The target is a DUF5655 domain-containing protein from Spirochaetia: MDIQTFFASFPESYKIYLVVNEVIDALGPSVVQITTSQIRYTASHHFAYLWIPGRYQKGRVAPLVLSIPLPYVDATVEWKEVVEVSPKVFMHHKELWTSSDLDHRLVHILRSSYAQ

The starting binder is an antibody Fv: VH: DVQLQESGPSLVKPSQTLSLTCSVTGDSSNIPRWSWIRKFPGNRLEYMGYVIADHLPFYNPSLKSRISITRDTSKNQYYLDLNSVTTEDTATYYCANGSLVYWGQGTLVTVSA VL: DIVLTQSPATLSVTPGNSVSLSCRASQSVSIALHWYQQKSHESPRLLIKYASELESGIPSRFRGRGRGTRFRLSINSVETEDFGMYFCQQRFSLEYTFGGGTKLEIK

The two are predicted to dock like this:
């Protein structure tokens, strides 16, 4: 599956994705894998995920969610949800309603995950 | 395709602020990162910094106290401000996109008393 | 700062011969090393991204290789249009840096 197909029915999600993708590209080299449900970014480990809530839910939902695995629970960002998905792996979910929701704090967390 | 054009003064006095504009034409809706690069006499290239969207700048630490890069998406323009210039800031200044595939033609700026 | 040292500074070659340009990084940059060409009075042109990936529209006579601290750009059978400056650039650190360049000139 390619990027165009993933976002075909979600133009507002695509606009936010472009900014997130550039921030992730600025971190350094990574491999992108796209499934029907998500975009996964991998370097030394899987460090970021993007997915579209509107694909599964109706009504007013965020255009895009950025999910970041960390070996600890971060308290510096206001997360939608933090879930321990396996021992010592905490998935941090951030709703992105606009590209402005990707701020310097969130970029710092992305960099921390990339560097793990 | 996308075209970039630098504009601004070609001569600036020491201690002044160098201000340049990059005007973008063509379809730039899919290009969220914009960069400034300069080439000194003697062919040395320096990456000055970028802005992503209109709110996520990064600056080369050697310039961090003097540089500002901003973007006005409504005008398809982005800007370089470099404060307190010296003759060592004489260079050809380029704007470019984040992947450094699209470049402006460059503009020579001379810093001279 | 990650310093990129390019060698040689100048390389004279007869068209039709092959050449190899070196870029050495002061610390590992993994594969985040890119190559640019700049001809007189032109803007830089991306040739190779991520050490070995040929940019769209670049002739296959250009090839990149390397990982870590040692990288090479090869030009198989140099053509007259290939003369000019060649720069390596790393994007591993947040402080992107360029090498000092290699001038490729006619012998």
């Amino acid at each position: 599956m390619d990027i165009q197909t993933f976002f075909a029915s979600f133009p507002e999600s695509y606009k936010i994705y472009l900014v997130v993708n550039e921030v992730i590209d600025a971190l350094g080299p990574s491999v992108v894998q796209i499934t029907t449900s998500q975009i996964r970014y991998t370097a030394s480990h899987h460090f970021a995920y993007l997915w579209i809530p509107g694909r599964y839910q109706k009504g007013r939902v965020a255009p895009l969610v950025l999910s970041i695995p960390l070996p600890y629970v971060d308290a510096t960002v206001e997360w939608k949800e933090v879930v321990e998905v396996s021992p010592k792996v905490f998935m941090h979910h951030k709703e992105l309603w606009t590209s402005s929701d990707l701020d310097h704090r969130l970029v710092h967390i992305l960099r921390s995950s990339y560097a793990q | 395709d996308v075209q970039l054009q630098e504009s601004g003064p070609s001569l600036v006095k020491p201690s002044q602020t160098l201000s340049l504009t990059c005007s973008v034409t063509g379809d730039s809706s899919n290009i969220p990162r914009w960069s400034w690069i300069r080439k000194f006499p003697g062919n040395r290239l320096e990456y000055m910094g970028y802005v992503i969207a209109d709110h996520l700048p990064f600056y080369n630490p050697s310039l961090k106290s003097r540089i500002s890069i901003t973007r006005d998406t409504s005008k398809n323009q982005y800007y370089l401000d470099l404060n307190s210039v010296t003759t060592e800031d004489t260079a050809t200044y380029y704007c470019a996109n984040g992947s450094l595939v699209y470049w402006g033609q460059g503009t020579l700026v001379t810093v001279s008393a | 700062d990650i310093v990129l040292t390019q060698s040689p500074a100048t390389l004279s070659v007869t068209p039709g011969n092959s050449v190899s340009l070196s870029c050495r990084a002061s610390q590992s940059v993994s594969i985040a090393l890119h190559w640019y060409q700049q001809k007189s009075h032109e803007s830089p042109r991306l040739l190779i991204k991520y050490a070995s990936e040929l940019e769209s529209g670049i002739p296959s006579r250009f090839r990149g290789r390397g990982r870590g601290t040692r990288f090479r750009l090869s030009i198989n059978s140099v053509e007259t249009e290939d003369f000019g400056m060649y720069f390596c650039q790393q994007r591993f650190s947040l402080e992107y840096t360029f090498g000092g360049g290699t001038k490729l000139e006619i012998k």

The site is mostly helical. One target helix presents hydrophobic L18, V19 and V23 beside acidic E22 and D25, then runs through A26 into a loop at P29. A second stretch contributes S100, L102, D103, H104, V107 and R111.

Binder residues carry VH or VL, and unprefixed residues are the target's. Numbering is sequential along each chain. All structures and binding outcomes here are computer predictions, not measurements. Each round is compared with the working design, the best so far.

## Round 1: VH R33Q

Can neutral glutamine replace arginine in CDR-H1?

Result: The swap underperforms badly in silico. VH R33 rests against E22 and A26 and forms salt bridges with E22 and D25. Glutamine yields no reliable pose, probably because it cannot offset those negative charges.

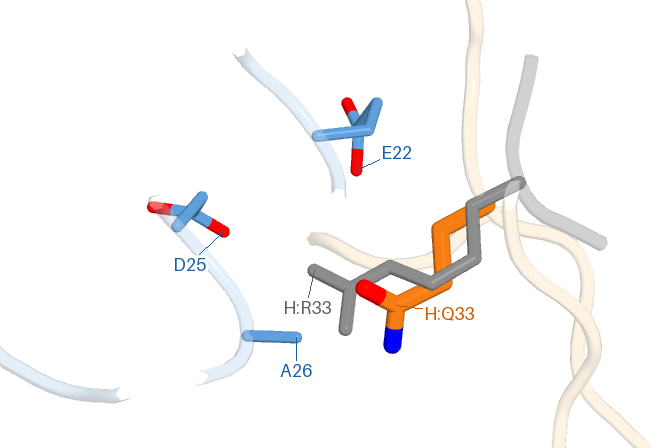
VH R33Q laid onto the earlier pose near E22, D25 and A26, with the old side chain gray, the new one orange and target residues blue. Here and below, any dashes link polar atoms that lie close in one sampled model; only those that persist from model to model count as bonds in the text.

## Round 2: VL R91K

Are arginine and lysine interchangeable in CDR-L3?

Result: Lysine underperforms in silico. VL R91 only grazes G28, yet the variant cannot be placed confidently despite keeping the charge. The contacts do not explain this.

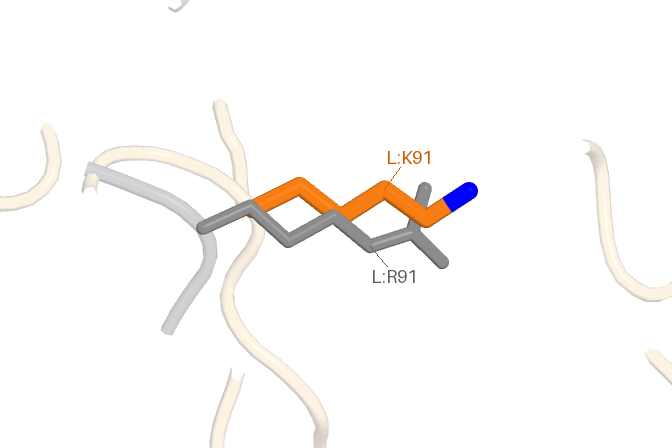
VL R91K, with no target residue close enough to draw.

## Round 3: VH R33M

How does hydrophobic methionine fare in place of the CDR-H1 arginine?

Result: It underperforms the working design in silico. Methionine still touches E22, but the salt bridges and A26 contact disappear, and VL A32 leaves P29. Packing alone seems a poor substitute for charge pairing.

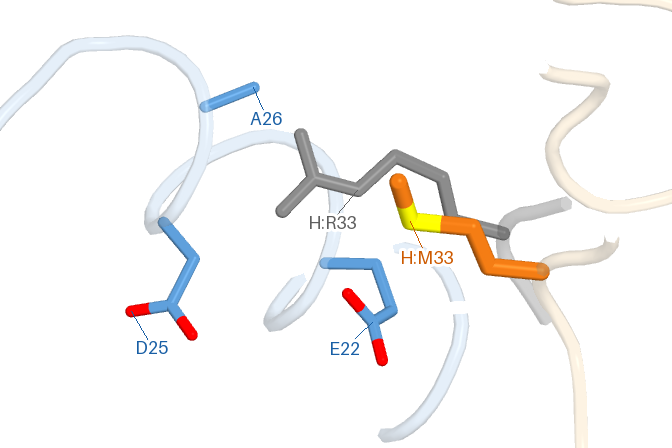
VH R33M beside E22, D25 and A26.

## Round 4: VH R33K + VL R91M

What happens when these arginines become lysine and methionine?

Result: In silico, the pair underperforms by a wide margin. The salt bridges of VH R33 and the faint G28 contact of VL R91 give way to an uncertain pose. Neither swap can be blamed alone.

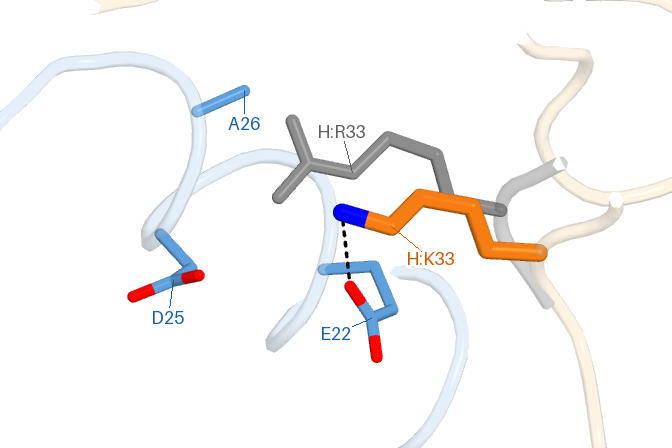
VH R33K near E22, D25 and A26.

## Round 5: VL F92V + VL S93G

What do smaller residues do for CDR-L3?

Result: The pair outperforms the start in silico, and both swaps enter the working design. VL S93 has no steady contact, whereas the VL G93 backbone hydrogen-bonds to R111 and the L27 backbone. VL V92 brushes L27, as phenylalanine does, and also A26.

Elsewhere, VL L94 gains a backbone hydrogen bond with A26 and VH F58 meets H104 and V107, while VH N30 leaves L18 and VH P32 leaves L18 and V19. Glycine's flexibility may let the loop settle closer, though the swaps are not tested separately.

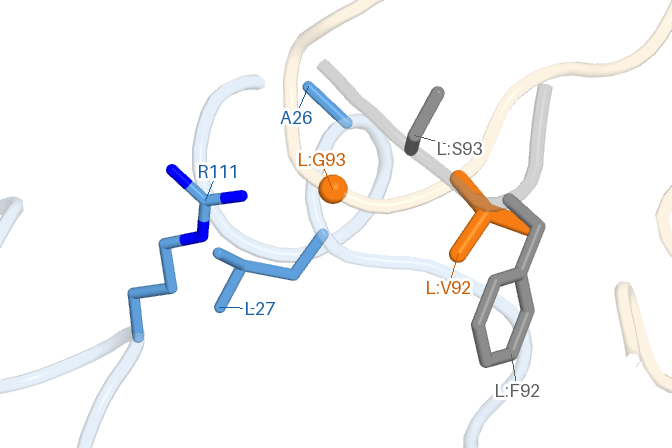
VL S93G + VL F92V near A26, L27 and R111, with the old binder laid onto the new pose.

## Round 6: VH R33H

Can histidine stand in for the CDR-H1 arginine?

Result: Histidine greatly underperforms in silico. Arginine still pairs with E22 and D25 in the working design, but the variant has no dependable pose. Histidine is shorter and mostly uncharged at neutral pH, which likely prevents that pairing.

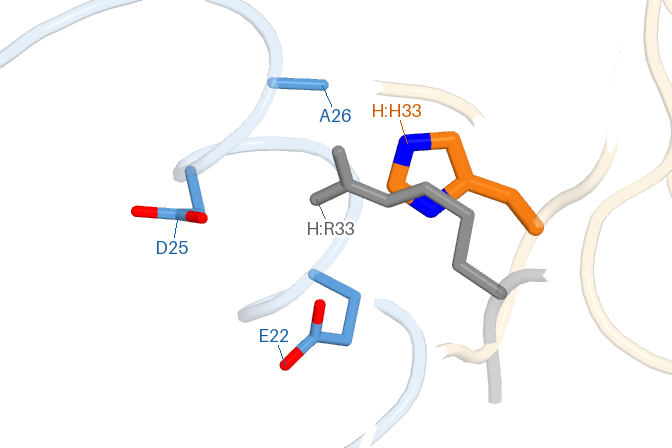
VH R33H beside E22, D25 and A26.

## Round 7: VH H55L + VL Y96L

What if leucines replace polar rings in CDR-H2 and CDR-L3?

Result: This variant underperforms heavily in silico. VH H55 lies against S99 and S100 and hydrogen-bonds to the S99 and L102 backbones, while VL Y96 skims A26. With the leucines, no trustworthy pose emerges. Losing histidine's hydrogen bonds is a plausible cause, but either swap could contribute.

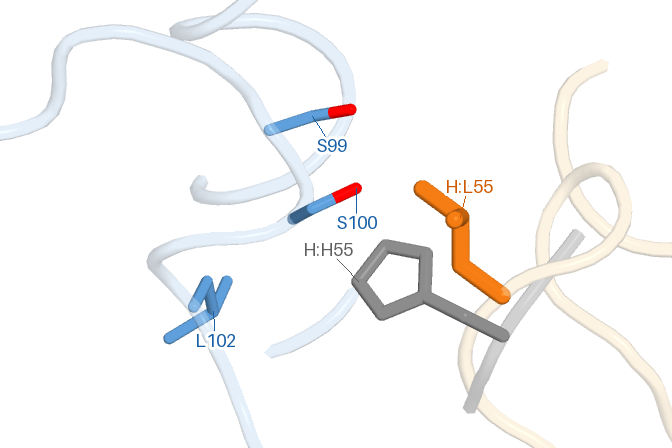
VH H55L laid onto the earlier pose near S99, S100 and L102.

## Round 8: VL A32Y

Does an aromatic ring suit this CDR-L1 position?

Result: Tyrosine underperforms alanine sharply in silico. Both touch P29, but VL I31 now loses P29, VL G93 its bond to R111, and VH F58 its H104 contact. VH N30 regains L18. The added bulk may nudge the binder out of position.

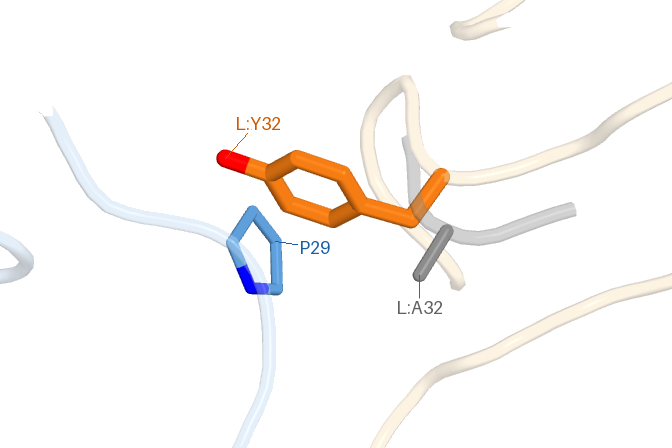
VL A32Y beside P29.

## Round 9: VH R33K + VH F58L

How do lysine in CDR-H1 and leucine in CDR-H2 fare together?

Result: Together they underperform in silico. Lysine keeps arginine's packing and salt bridge with E22 but misses D25. Leucine loses phenylalanine's contacts with H104 and V107.

The pose shifts, bringing CDR-H1 onto Y14 and L18 while contacts with S100, D103 and P29 are lost. Shorter reach at either position could be responsible.

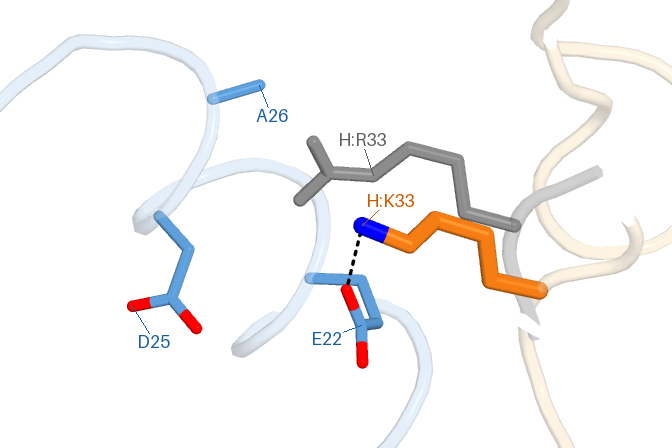
VH R33K with E22, D25 and A26.

## Round 10: VH I52D

What does a negative charge do at this CDR-H2 position?

Result: In silico, aspartate underperforms by far. VH I52 sits against E22 and V23, and its replacement leaves the pose uncertain. Aspartate probably sacrifices hydrophobic packing and repels E22.

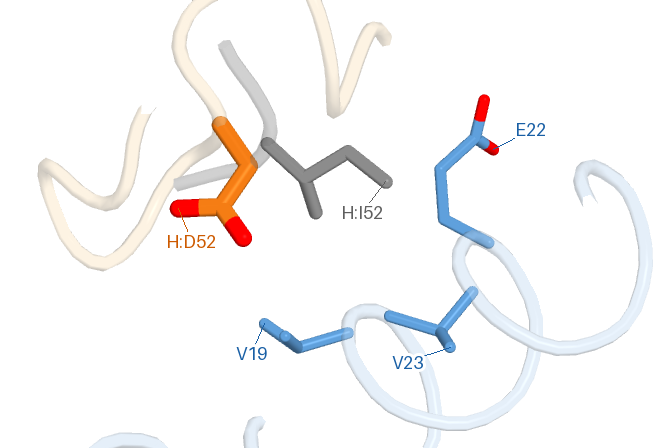
VH I52D laid onto the earlier pose near V19, E22 and V23.

## Round 11: VH P32L

How does leucine compare with proline in CDR-H1?

Result: Leucine outperforms proline in silico and joins the working design. Proline at this stage touches only E22, whereas leucine also reaches L18 and V19. Covering that hydrophobic helix surface likely explains the gain. VL Y96 also acquires a hydrogen bond to the A26 backbone.

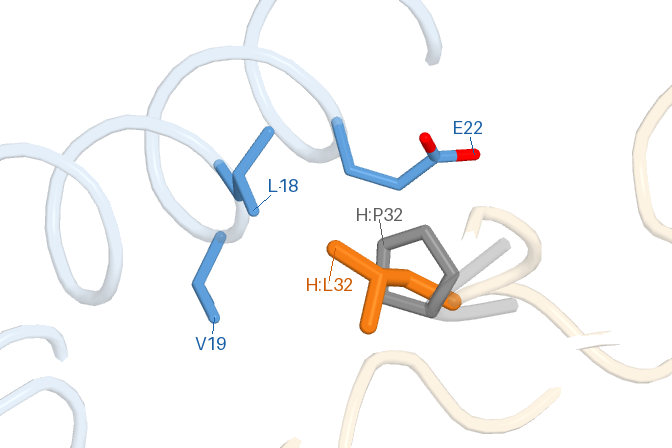
VH P32L beside L18, V19 and E22.

## Round 12: VH H55N + VL G93K

What follows from asparagine in CDR-H2 and lysine in CDR-L3?

Result: The combination strongly underperforms in silico. VH H55 bonds to S99 and L102, and VL G93 to L27 and R111, but the variant cannot be reliably placed. Asparagine may be too short, or lysine may strain the loop and repel R111.

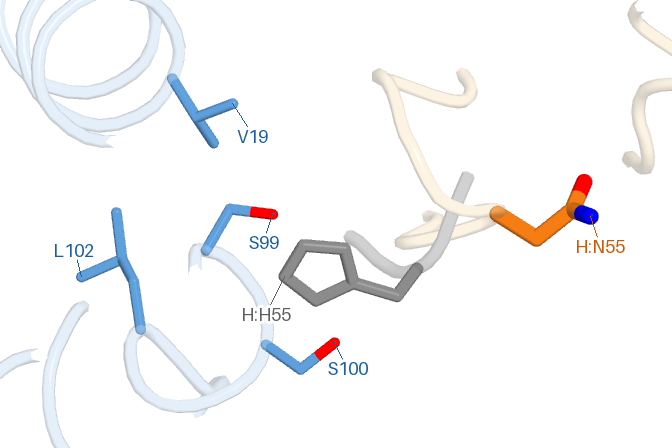
VH H55N laid onto the earlier pose near V19, S99, S100 and L102.

## Round 13: VH L56H

Does histidine suit the place of the CDR-H2 leucine?

Result: It underperforms in silico, and the gap is large. VH L56 nestles among L102, D103, H104 and V107, while histidine gives no convincing pose. A flat, polar ring seems ill suited to this partly hydrophobic niche.

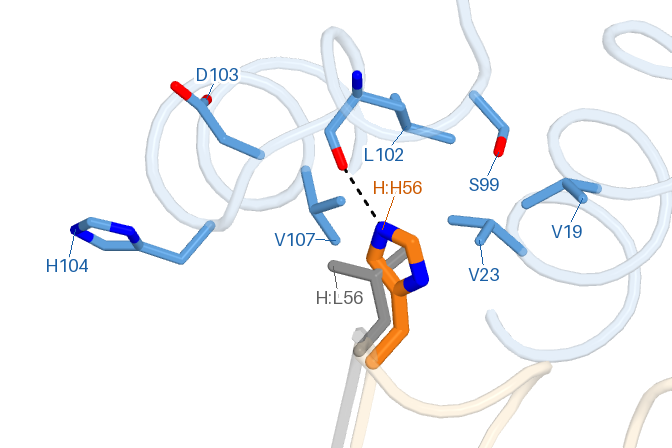
VH L56H among V19, V23, S99, L102, D103, H104 and V107.

## Round 14: VH L56R + VL Y96D

What if CDR-H2 and CDR-L3 each gain a charge?

Result: The charged variant underperforms severely in silico. Its pose is uncertain, with VH L56 gone from its niche and VL Y96 no longer there to cover and hydrogen-bond A26. Burying either charge could be costly.

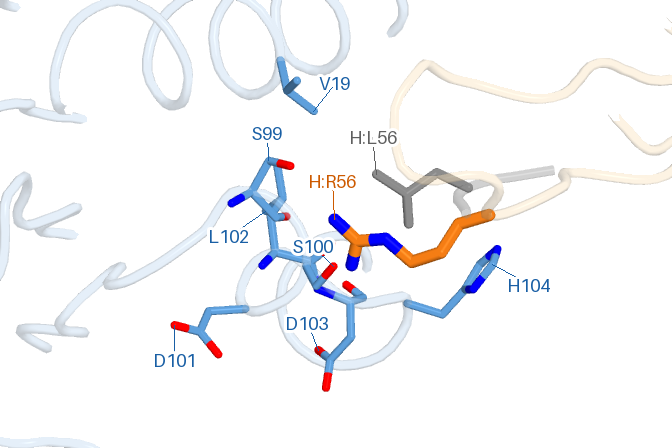
VH L56R laid onto the earlier pose near V19 and S99 through H104.

## Round 15: VH F58Y

Does adding a hydroxyl to this CDR-H2 ring matter?

Result: Tyrosine underperforms by a large margin in silico. Phenylalanine leans on H104 and V107, but tyrosine makes no steady contact. VH L56 loses its H104 packing, VH P57 its hydrogen bond to H104, and VH H55 its S99 packing. The hydroxyl may lack room or a partner, unsettling the loop.

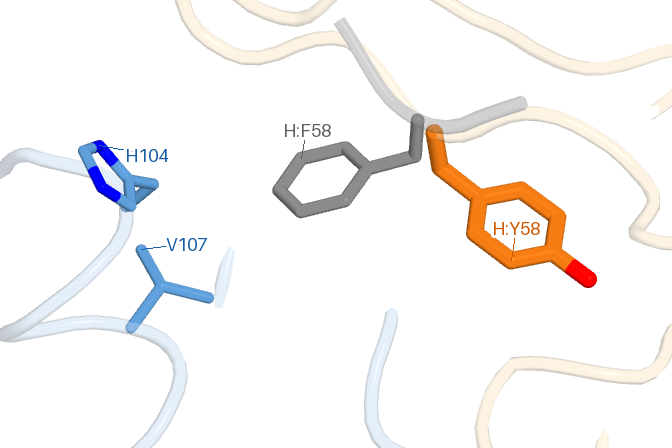
VH F58Y beside H104 and V107.

## Round 16: VL V92Y

How does tyrosine compare with valine in CDR-L3?

Result: The swap outperforms the working design in silico and is kept. Valine only brushes L27, whereas tyrosine lies against P29 and Y114. Aromatic rings pack well with proline and with each other, which probably accounts for the gain.

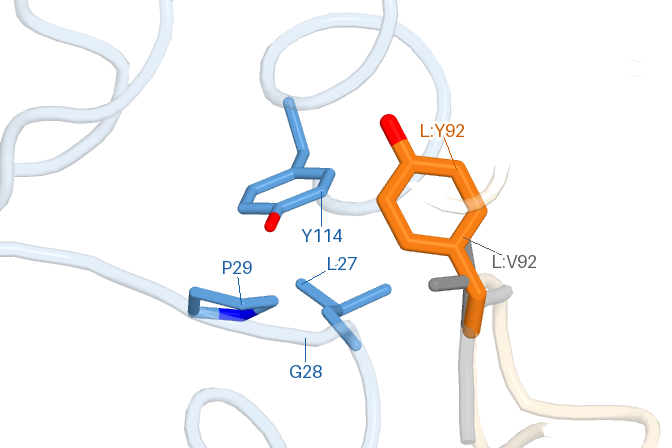
VL V92Y near L27, G28, P29 and Y114.

## What the predictions favor

The overall best design carries VH P32L + VL F92Y + VL S93G and far outperforms the start in silico: VH: DVQLQESGPSLVKPSQTLSLTCSVTGDSSNILRWSWIRKFPGNRLEYMGYVIADHLPFYNPSLKSRISITRDTSKNQYYLDLNSVTTEDTATYYCANGSLVYWGQGTLVTVSA VL: DIVLTQSPATLSVTPGNSVSLSCRASQSVSIALHWYQQKSHESPRLLIKYASELESGIPSRFRGRGRGTRFRLSINSVETEDFGMYFCQQRYGLEYTFGGGTKLEIK

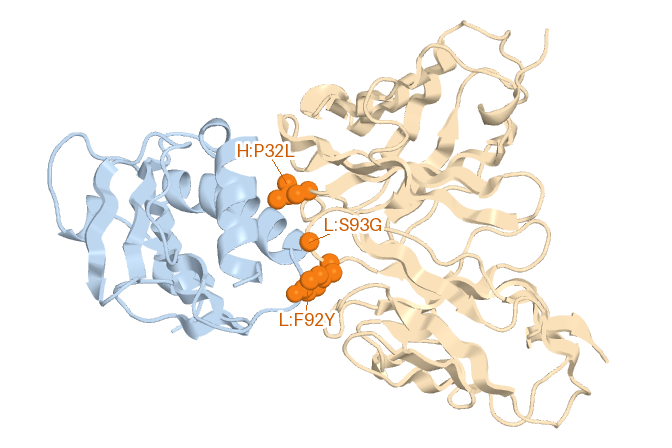
The final complex, with the target pale blue, the binder pale orange and side chains that differ from the start as orange spheres.

Along the acidic helix, the predictions favor arginine at VH 33 to pair with both E22 and D25. Around it they favor hydrophobic side chains, with VH L32 covering L18 and V19, and VH I52 against V23.

On the second stretch, they favor hydrogen bonds from VH H55 to the target backbone, and nonpolar VH L56 and VH F58 against H104 and V107. From A26 to P29, they favor aromatic VL Y92, flexible VL G93, hydrogen-bonding VL Y96 and small VL A32. The evidence for VH H55, VL G93 and VL Y96 comes only from paired swaps.

For better predicted binding, avoid replacing VH R33 or VL R91, placing an acid beside E22, adding polarity at VH 56 or VH 58, or crowding VL 32 with a large ring.